The target is the RNA polymerase sigma factor SigS from Enterococcaceae.

Target sequence: MGKYGDILKGDGAAFDRLYRNYHPIVYNFRKKYYLKDFDKEDWLQEGRIIFYRSLEKYEETYSVSIGKFFKSNFENHVRSLIRKQCAFKRTIDVQSVSLDQKMEIKGEAFFDYIGIEEADVLEQMIIREKLEELPYVLSPFERTTFQEFMNGKELKEIAKATASREITVRSAYDRAKKKLKSIIYD

Starting minibinder sequence: SEDEEALELLKEEIAELERDRRKLKIMYNMLLERYEKAVASGKASKEELEDIKFHMGIVMFFYNEFTELIRELKEYKREIEERIRRAR

Predicted structure:
């Protein structure tokens, strides 16, 4: 029985308390990656499964902590889920958009809190390259959809305004967000 | 301890997010400079000005998302720190 054997044998309460320490890893990956139709609780559920498996496999002789071991395992799992969604994309062309109904646009006075910050020459060059790519990333419909979303409209309102089905607008929003994340995080 | 290991990993996660948010701030400042130069030139089309503003909006959108996530992770950090303090 490994270091975590007692936690694995219990009624789950100790496991859930330990797993809570690693919720931030799950949230950070949710920010970095996009999984269609996965809300925050879906992400935590996947994390729970992989954390349990990580505790089962963990050996004290490993050179990494359980947290880092879990992080690596969970990233591999997320990438696998992404590959599955890409394979199923051709089978299911239409998808639900219910999750975005609960989003609020929380704009703050951005100009008041943005100061000029110095960056080294290499960092400036990398950022300028990203800025040169940005205008070419979104299709016209994706641009319209994302712009209206940033202006505080719900996907239903955008669909009405563009004479489009809500599912079509949701698909454009999903593609836009995925493309933009790729540029900004990369 | 486990809490101490979890805290160090969480600090790394927050630091990564803060670095990404800083890049967005730099991006915004560069776009603002482009916008101000375009306005000052008197020759930029309405479409060019709106395009720059659109991309400034995108950067602001993600900056706000990172800010909210950082706040949430810092709450987890405070919880772990409190447990460590009580165990001493």
């Amino acid at each position: 029985m490994g270091k975590y054997g007692d936690i694995l044998k219990g009624d789950g309460a100790a496991f859930d308390r330990l797993y809570r320490n690693y919720h931030p890893i799950v949230y950070n990956f949710r920010k970095k990656y996009y999984l269609k139709d996965f809300d925050k609780e879906d992400w935590l559920q996947e994390g729970r499964i992989i954390f349990y498996r990580s505790l089962e496999k963990y050996e004290e002789t490993y050179s990494v902590s359980i947290g880092k071991f879990f992080k690596s395992n969970f990233e591999n799992h997320v990438r696998s889920l992404i590959r599955k969604q890409c394979a199923f994309k051709r089978t299911i062309d239409v998808q639900s958009v219910s999750l975005d109904q609960k989003m609020e646009i929380k704009g703050e006075a951005f100009f008041d809190y943005i100061g000029i910050e110095e960056a080294d020459v290499l960092e400036q060059m990398i950022i300028r390259e990203k800025l040169e790519e940005l205008p070419y990333v979104l299709s016209p419909f994706e641009r319209t959809t994302f712009q209206e979303f940033m202006n505080g409209k719900e996907l239903k309102e955008i669909a009405k305004a563009t004479a489009s089905r809500e599912i079509t607008v949701r698909s454009a929003y999903d593609r836009a967000k995925k493309k933009l994340k790729s540029i900004i995080y990369d | 301890s486990e809490d101490e290991e979890a805290l160090e990993l969480l600090k790394e996660e927050i630091a990564e997010l803060e670095r990404d948010r800083r890049k967005l701030k730099i991006m915004y400042n560069m776009l603002l400079e482009r916008y101000e130069k375009a306005v000052a030139s008197g020759k930029a089309s309405k479409e060019e000005l709106e395009d720059i503003k659109f991309h400034m909006g995108i950067v602001m959108f993600f900056y706000n998302e990172f800010t909210e996530l950082i706040r949430e992770l810092k709450e987890y950090k405070r919880e772990i720190e409190e447990r460590i303090r009580r165990a001493r």

Every structure and every verdict on binding here was computed, not measured in an experiment.

## Step 1: N64Q+I80T

N64Q+I80T, both on the binder's second helix, scored level with the starting design. Binder N64 had only grazed target F110, as had binder I80 with target N21, and neither replacement held a lasting contact. Elsewhere, binder E16 gained a salt bridge to target K32. The old side chains apparently contributed little, and the starting design remained the parent.

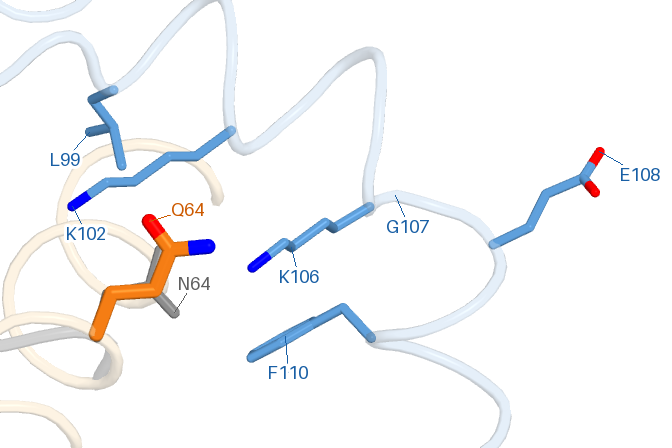
N64Q near target F110, with the old side chain in gray, the new one in orange and target residues in blue. Here and below, any dashes link polar atoms that lie close in one sampled model; the description keeps to bonds found in a majority of the models.

## Step 2: G57I

G57I, on helix 2, ranked far worse than the parent and was dropped. The glycine had made only glancing contact with target M150, and with isoleucine the binder could not be placed reliably. A branched side chain may not fit where glycine left room, though no dependable structure was available to confirm this.

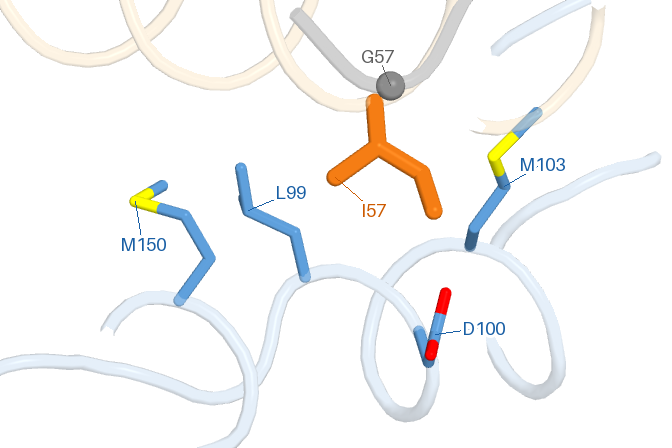
G57I with target L99, D100, M103 and M150.

## Step 3: L73F

The predicted effect of L73F, on helix 2, was neutral. Leucine had rested against target P24 and Y27, and phenylalanine kept both while reaching target N28. The site seemed to accommodate the larger ring without rewarding it, so the parent kept leucine.

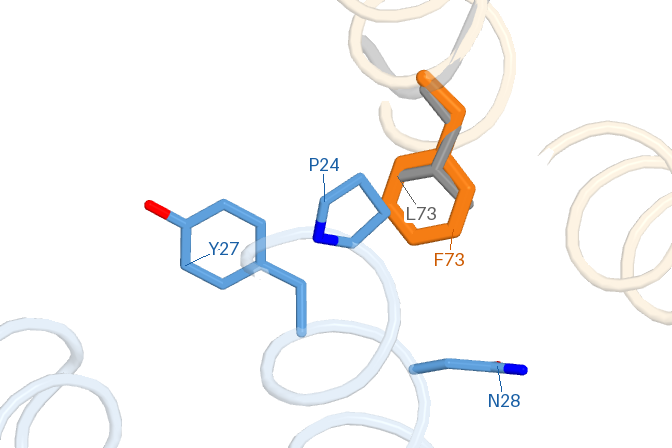
L73F beside target P24, Y27 and N28.

## Step 4: F61Y

F61Y, on helix 2, scored above the parent. Phenylalanine had nestled against target F146, F149 and M150. Tyrosine preserved that packing and added a hydrogen bond to target K177. The likely advantage was a ring suited to the hydrophobic patch, now carrying a hydroxyl for the lysine at its edge. This variant became the parent.

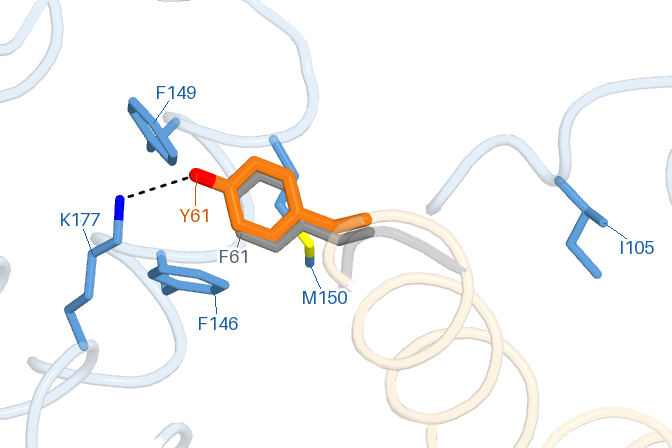
F61Y among target F146, F149, M150 and K177.

## Step 5: L9D

L9D, on helix 1, was computed to be unfavorable. Leucine had lain against target Y22, I25, G67 and K68, whereas aspartate found no stable partner. The binder shifted, and its E2 lost a hydrogen bond to target Y4. A short, charged side chain was probably a poor substitute for nonpolar packing here. The change was discarded.

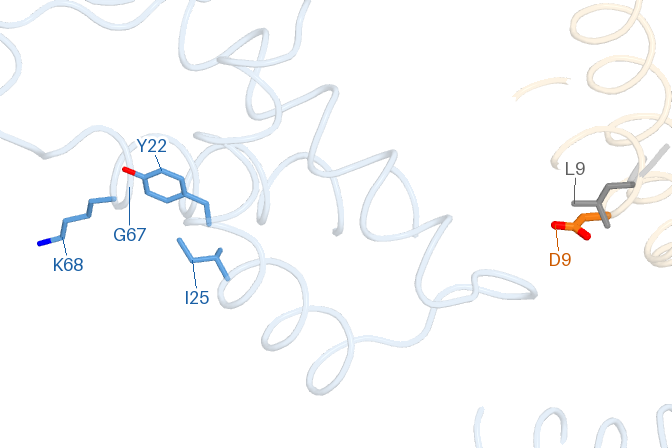
L9D with target Y22, I25, G67 and K68.

## Step 6: E50D+F66S

E50D+F66S, both on helix 2, ranked far better than the parent. Binder position 50 stayed peripheral, brushing target R143 before and after. At binder position 66, ring packing against target Y185 gave way to a serine hydrogen bond with the same residue.

On helix 1, binder L17 now touched target K31, and binder D20 formed a salt bridge with that lysine while leaning on target Y185. Binder E65 lost its own bridge to target K31, and binder L24 left target I184. Removing the bulky ring may have let helix 1 settle closer, but neither change was tested alone. Both joined F61Y in the new parent.

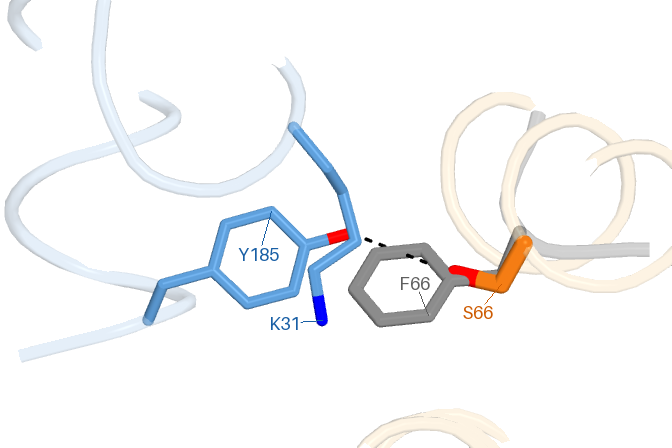
F66S with target K31 and Y185.

## Step 7: E13W

E13W, on helix 1, scored far below the parent and was not kept. Glutamate had touched target I25, hydrogen-bonded to target N28 and formed a salt bridge with target K71. Tryptophan lay across these residues and target P24 but made neither polar interaction, and binder E16 also lost its bridge to target K71. Added nonpolar surface apparently could not compensate for leaving that lysine without its acidic partners.

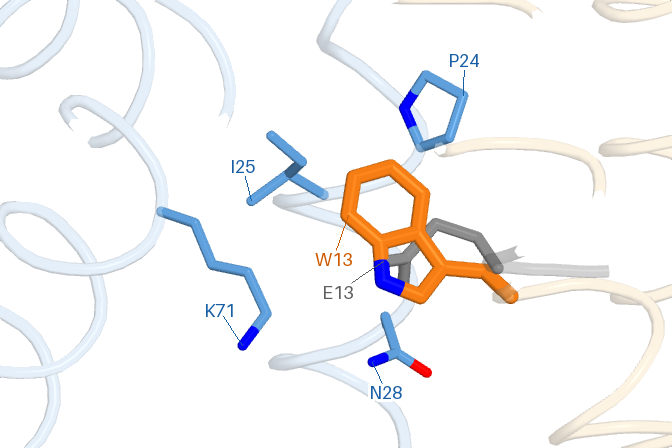
E13W beside target P24, I25, N28 and K71.

## Step 8: F62L+L73W

The helix 2 pair F62L+L73W was predicted to be strongly harmful. Binder F62 had spanned target L180, K181, I184 and Y185, of which leucine reached only I184 and Y185. Binder W73 met target P24, Y27 and N28, as phenylalanine had in step 3. At the binder's N-terminus, E2 and D3 lost hydrogen bonds to target Y4 and N21, respectively.

Thinner packing at position 62 was a plausible cause, but the bulk of tryptophan could also have mattered. Neither change was retained.

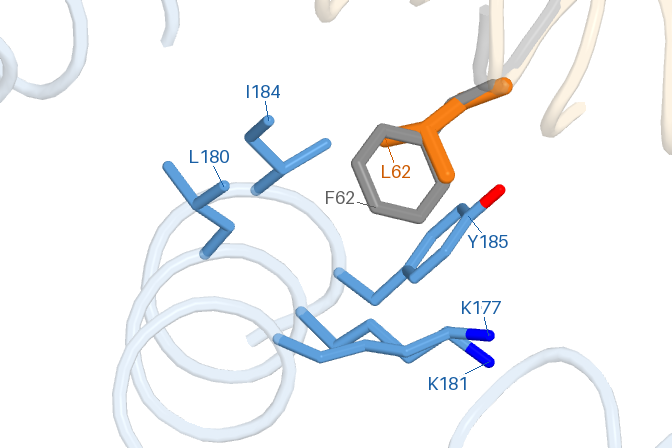
F62L with target K177, L180, K181, I184 and Y185.

## Step 9: E16D+M60K

E16D+M60K ranked alongside the parent. On helix 1, shortening binder E16 reduced its salt bridge with target K71 to a faint contact. On helix 2, binder position 60 exchanged packing against target F111 for a salt bridge to target E108. The losses and gains may have cancelled, or each may have been small. The parent stayed as it was.

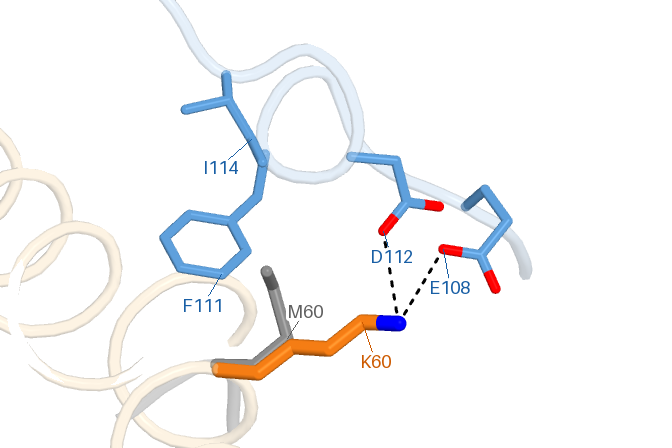
M60K near target E108, F111, D112 and I114.

## Step 10: E13Y+E72W

For E13Y+E72W, the predicted effect was strongly negative. On helix 1, binder position 13 gave up target I25, N28 and K71 and merely skimmed target Y33. On helix 2, binder position 72 lost its salt bridge to target K40, and the tryptophan lay against target Y34 and C86 in a shifted pose.

Both changes replaced a lysine's acidic partner with an aromatic ring. Step 7 suggested that losing E13 could be enough, leaving the role of E72 unresolved. The pair was dropped.

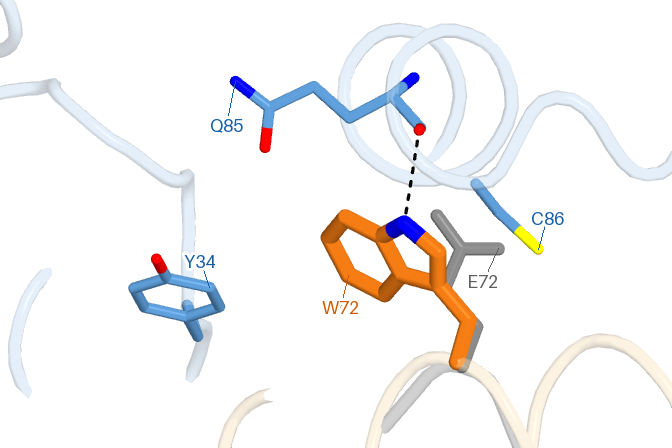
E72W with target Y34, Q85 and C86, the old binder overlaid on the new pose.

## Step 11: S66Q

S66Q, on helix 2, was predicted to be harmless but brought no gain. Serine's hydrogen bond to target Y185 was replaced by glutamine packing against target K31 and Y185, while binder E16 lost its bridge to target K71. The serine hydrogen bond therefore looked dispensable, since a longer polar side chain served about equally well. Serine stayed in the parent.

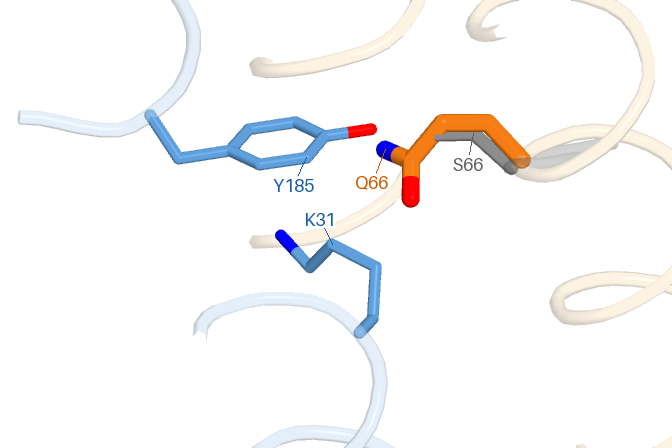
S66Q beside target K31 and Y185.

## Step 12: M60Y+E79A

M60Y+E79A, both on helix 2, ranked worse and was set aside. Methionine had contacted target F111, whereas tyrosine lay against target K106, G107 and F110. Alanine removed the salt bridge from binder E79 to target R20, and neighboring binder I80 lost touch with target N21. Since position 60 had tolerated lysine, the missing bridge was a reasonable suspect, though a cost from tyrosine could not be excluded.

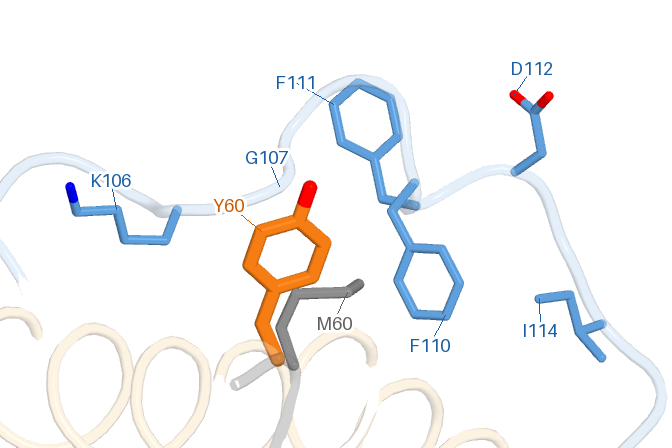
M60Y near target K106, G107, F110 and F111.

## Step 13: K46I

K46I, early in helix 2, scored about the same as the parent. Neither lysine nor isoleucine engaged the target consistently, which probably explained why trading a charge for a hydrophobic group mattered so little. The change was not carried forward.

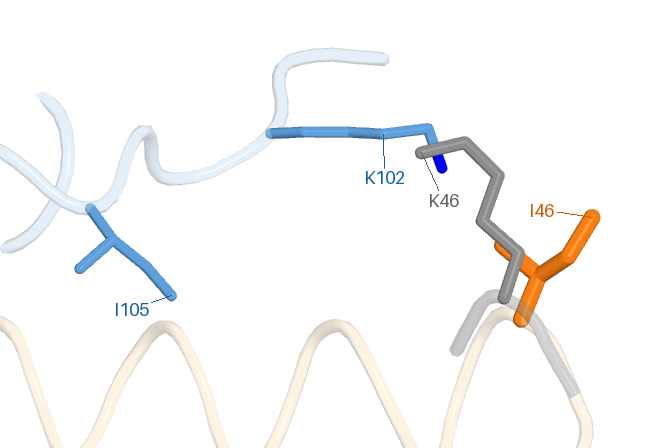
K46I with target K102 and I105.

## Step 14: Y28I

Y28I, on helix 1, had a negative predicted effect. Tyrosine had rested on target F111, while isoleucine made no persistent contact. Binder M27 picked up target K130, evidently without making up the difference. The shorter, branched side chain probably lacked the reach and flat face needed to meet the target's ring. Tyrosine was kept.

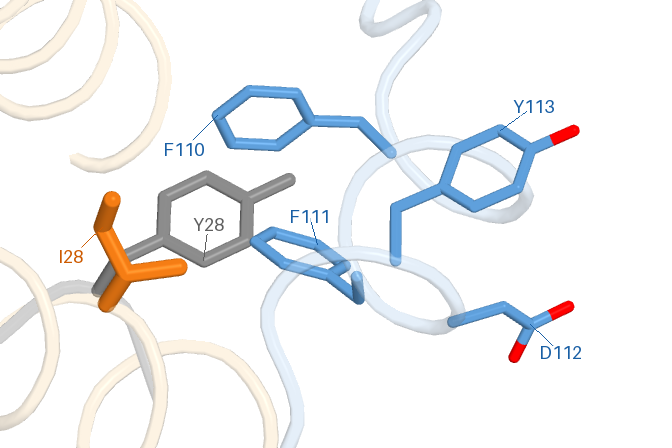
Y28I near target F110, F111, D112 and Y113.

## Step 15: L73F

L73F, now tried on the parent carrying E50D+F61Y+F66S, was again computed to be neutral. Phenylalanine added target N28 to leucine's contacts with target P24 and Y27. Hydrogen bonds from binder S66 to target Y185 and from binder Y76 to target Y27 disappeared at no clear net cost. This patch appeared to accept either hydrophobic side chain, and leucine remained.

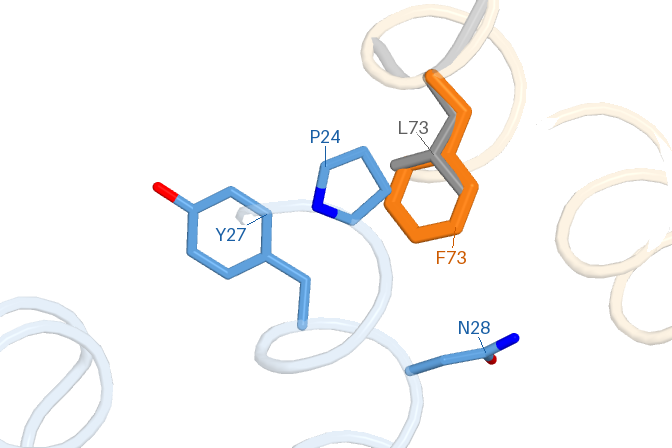
L73F with target P24, Y27 and N28.

## The best design

The best design was the step 6 variant, E50D+F61Y+F66S. It ranked far better than the start, and its interface was predicted with confidence.

Final sequence: SEDEEALELLKEEIAELERDRRKLKIMYNMLLERYEKAVASGKASKEELDDIKFHMGIVMYFYNESTELIRELKEYKREIEERIRRAR

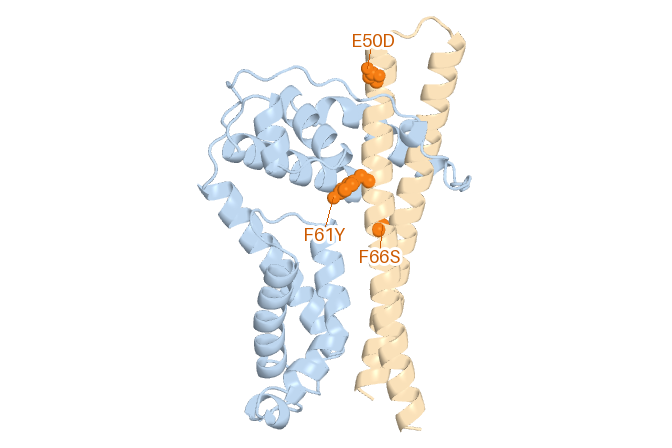
The whole final complex, with the target in pale blue, the binder in pale orange and the side chains changed by E50D+F61Y+F66S as orange spheres.

## What SigS wants from a binder

On helix 1, the predictions favored a nonpolar side chain at binder position 9 against target Y22 and I25, glutamate at 13 for target N28 and K71, and an aromatic ring at 28 for target F111. On helix 2, they favored tyrosine at 61, combining packing on target F146, F149 and M150 with a hydrogen bond to target K177.

Paired changes gave less certain support for binder F62 against target L180 to Y185, and for binder E72 and E79 opposite target K40 and R20. Alongside D50, serine or glutamine suited binder position 66. The modelled interface also relied on binder M27 and M30 against target I127 and L131, binder F54 and I58 against target M150, and binder Y76 against target H23 and Y27, although these were never varied.

Binder positions 46, 64 and 80 appeared tolerant, and 73 accepted leucine or phenylalanine. The predictions argued against bulk at binder G57, an acid at 9, loss of the ring at 28, and aromatic replacements for E13.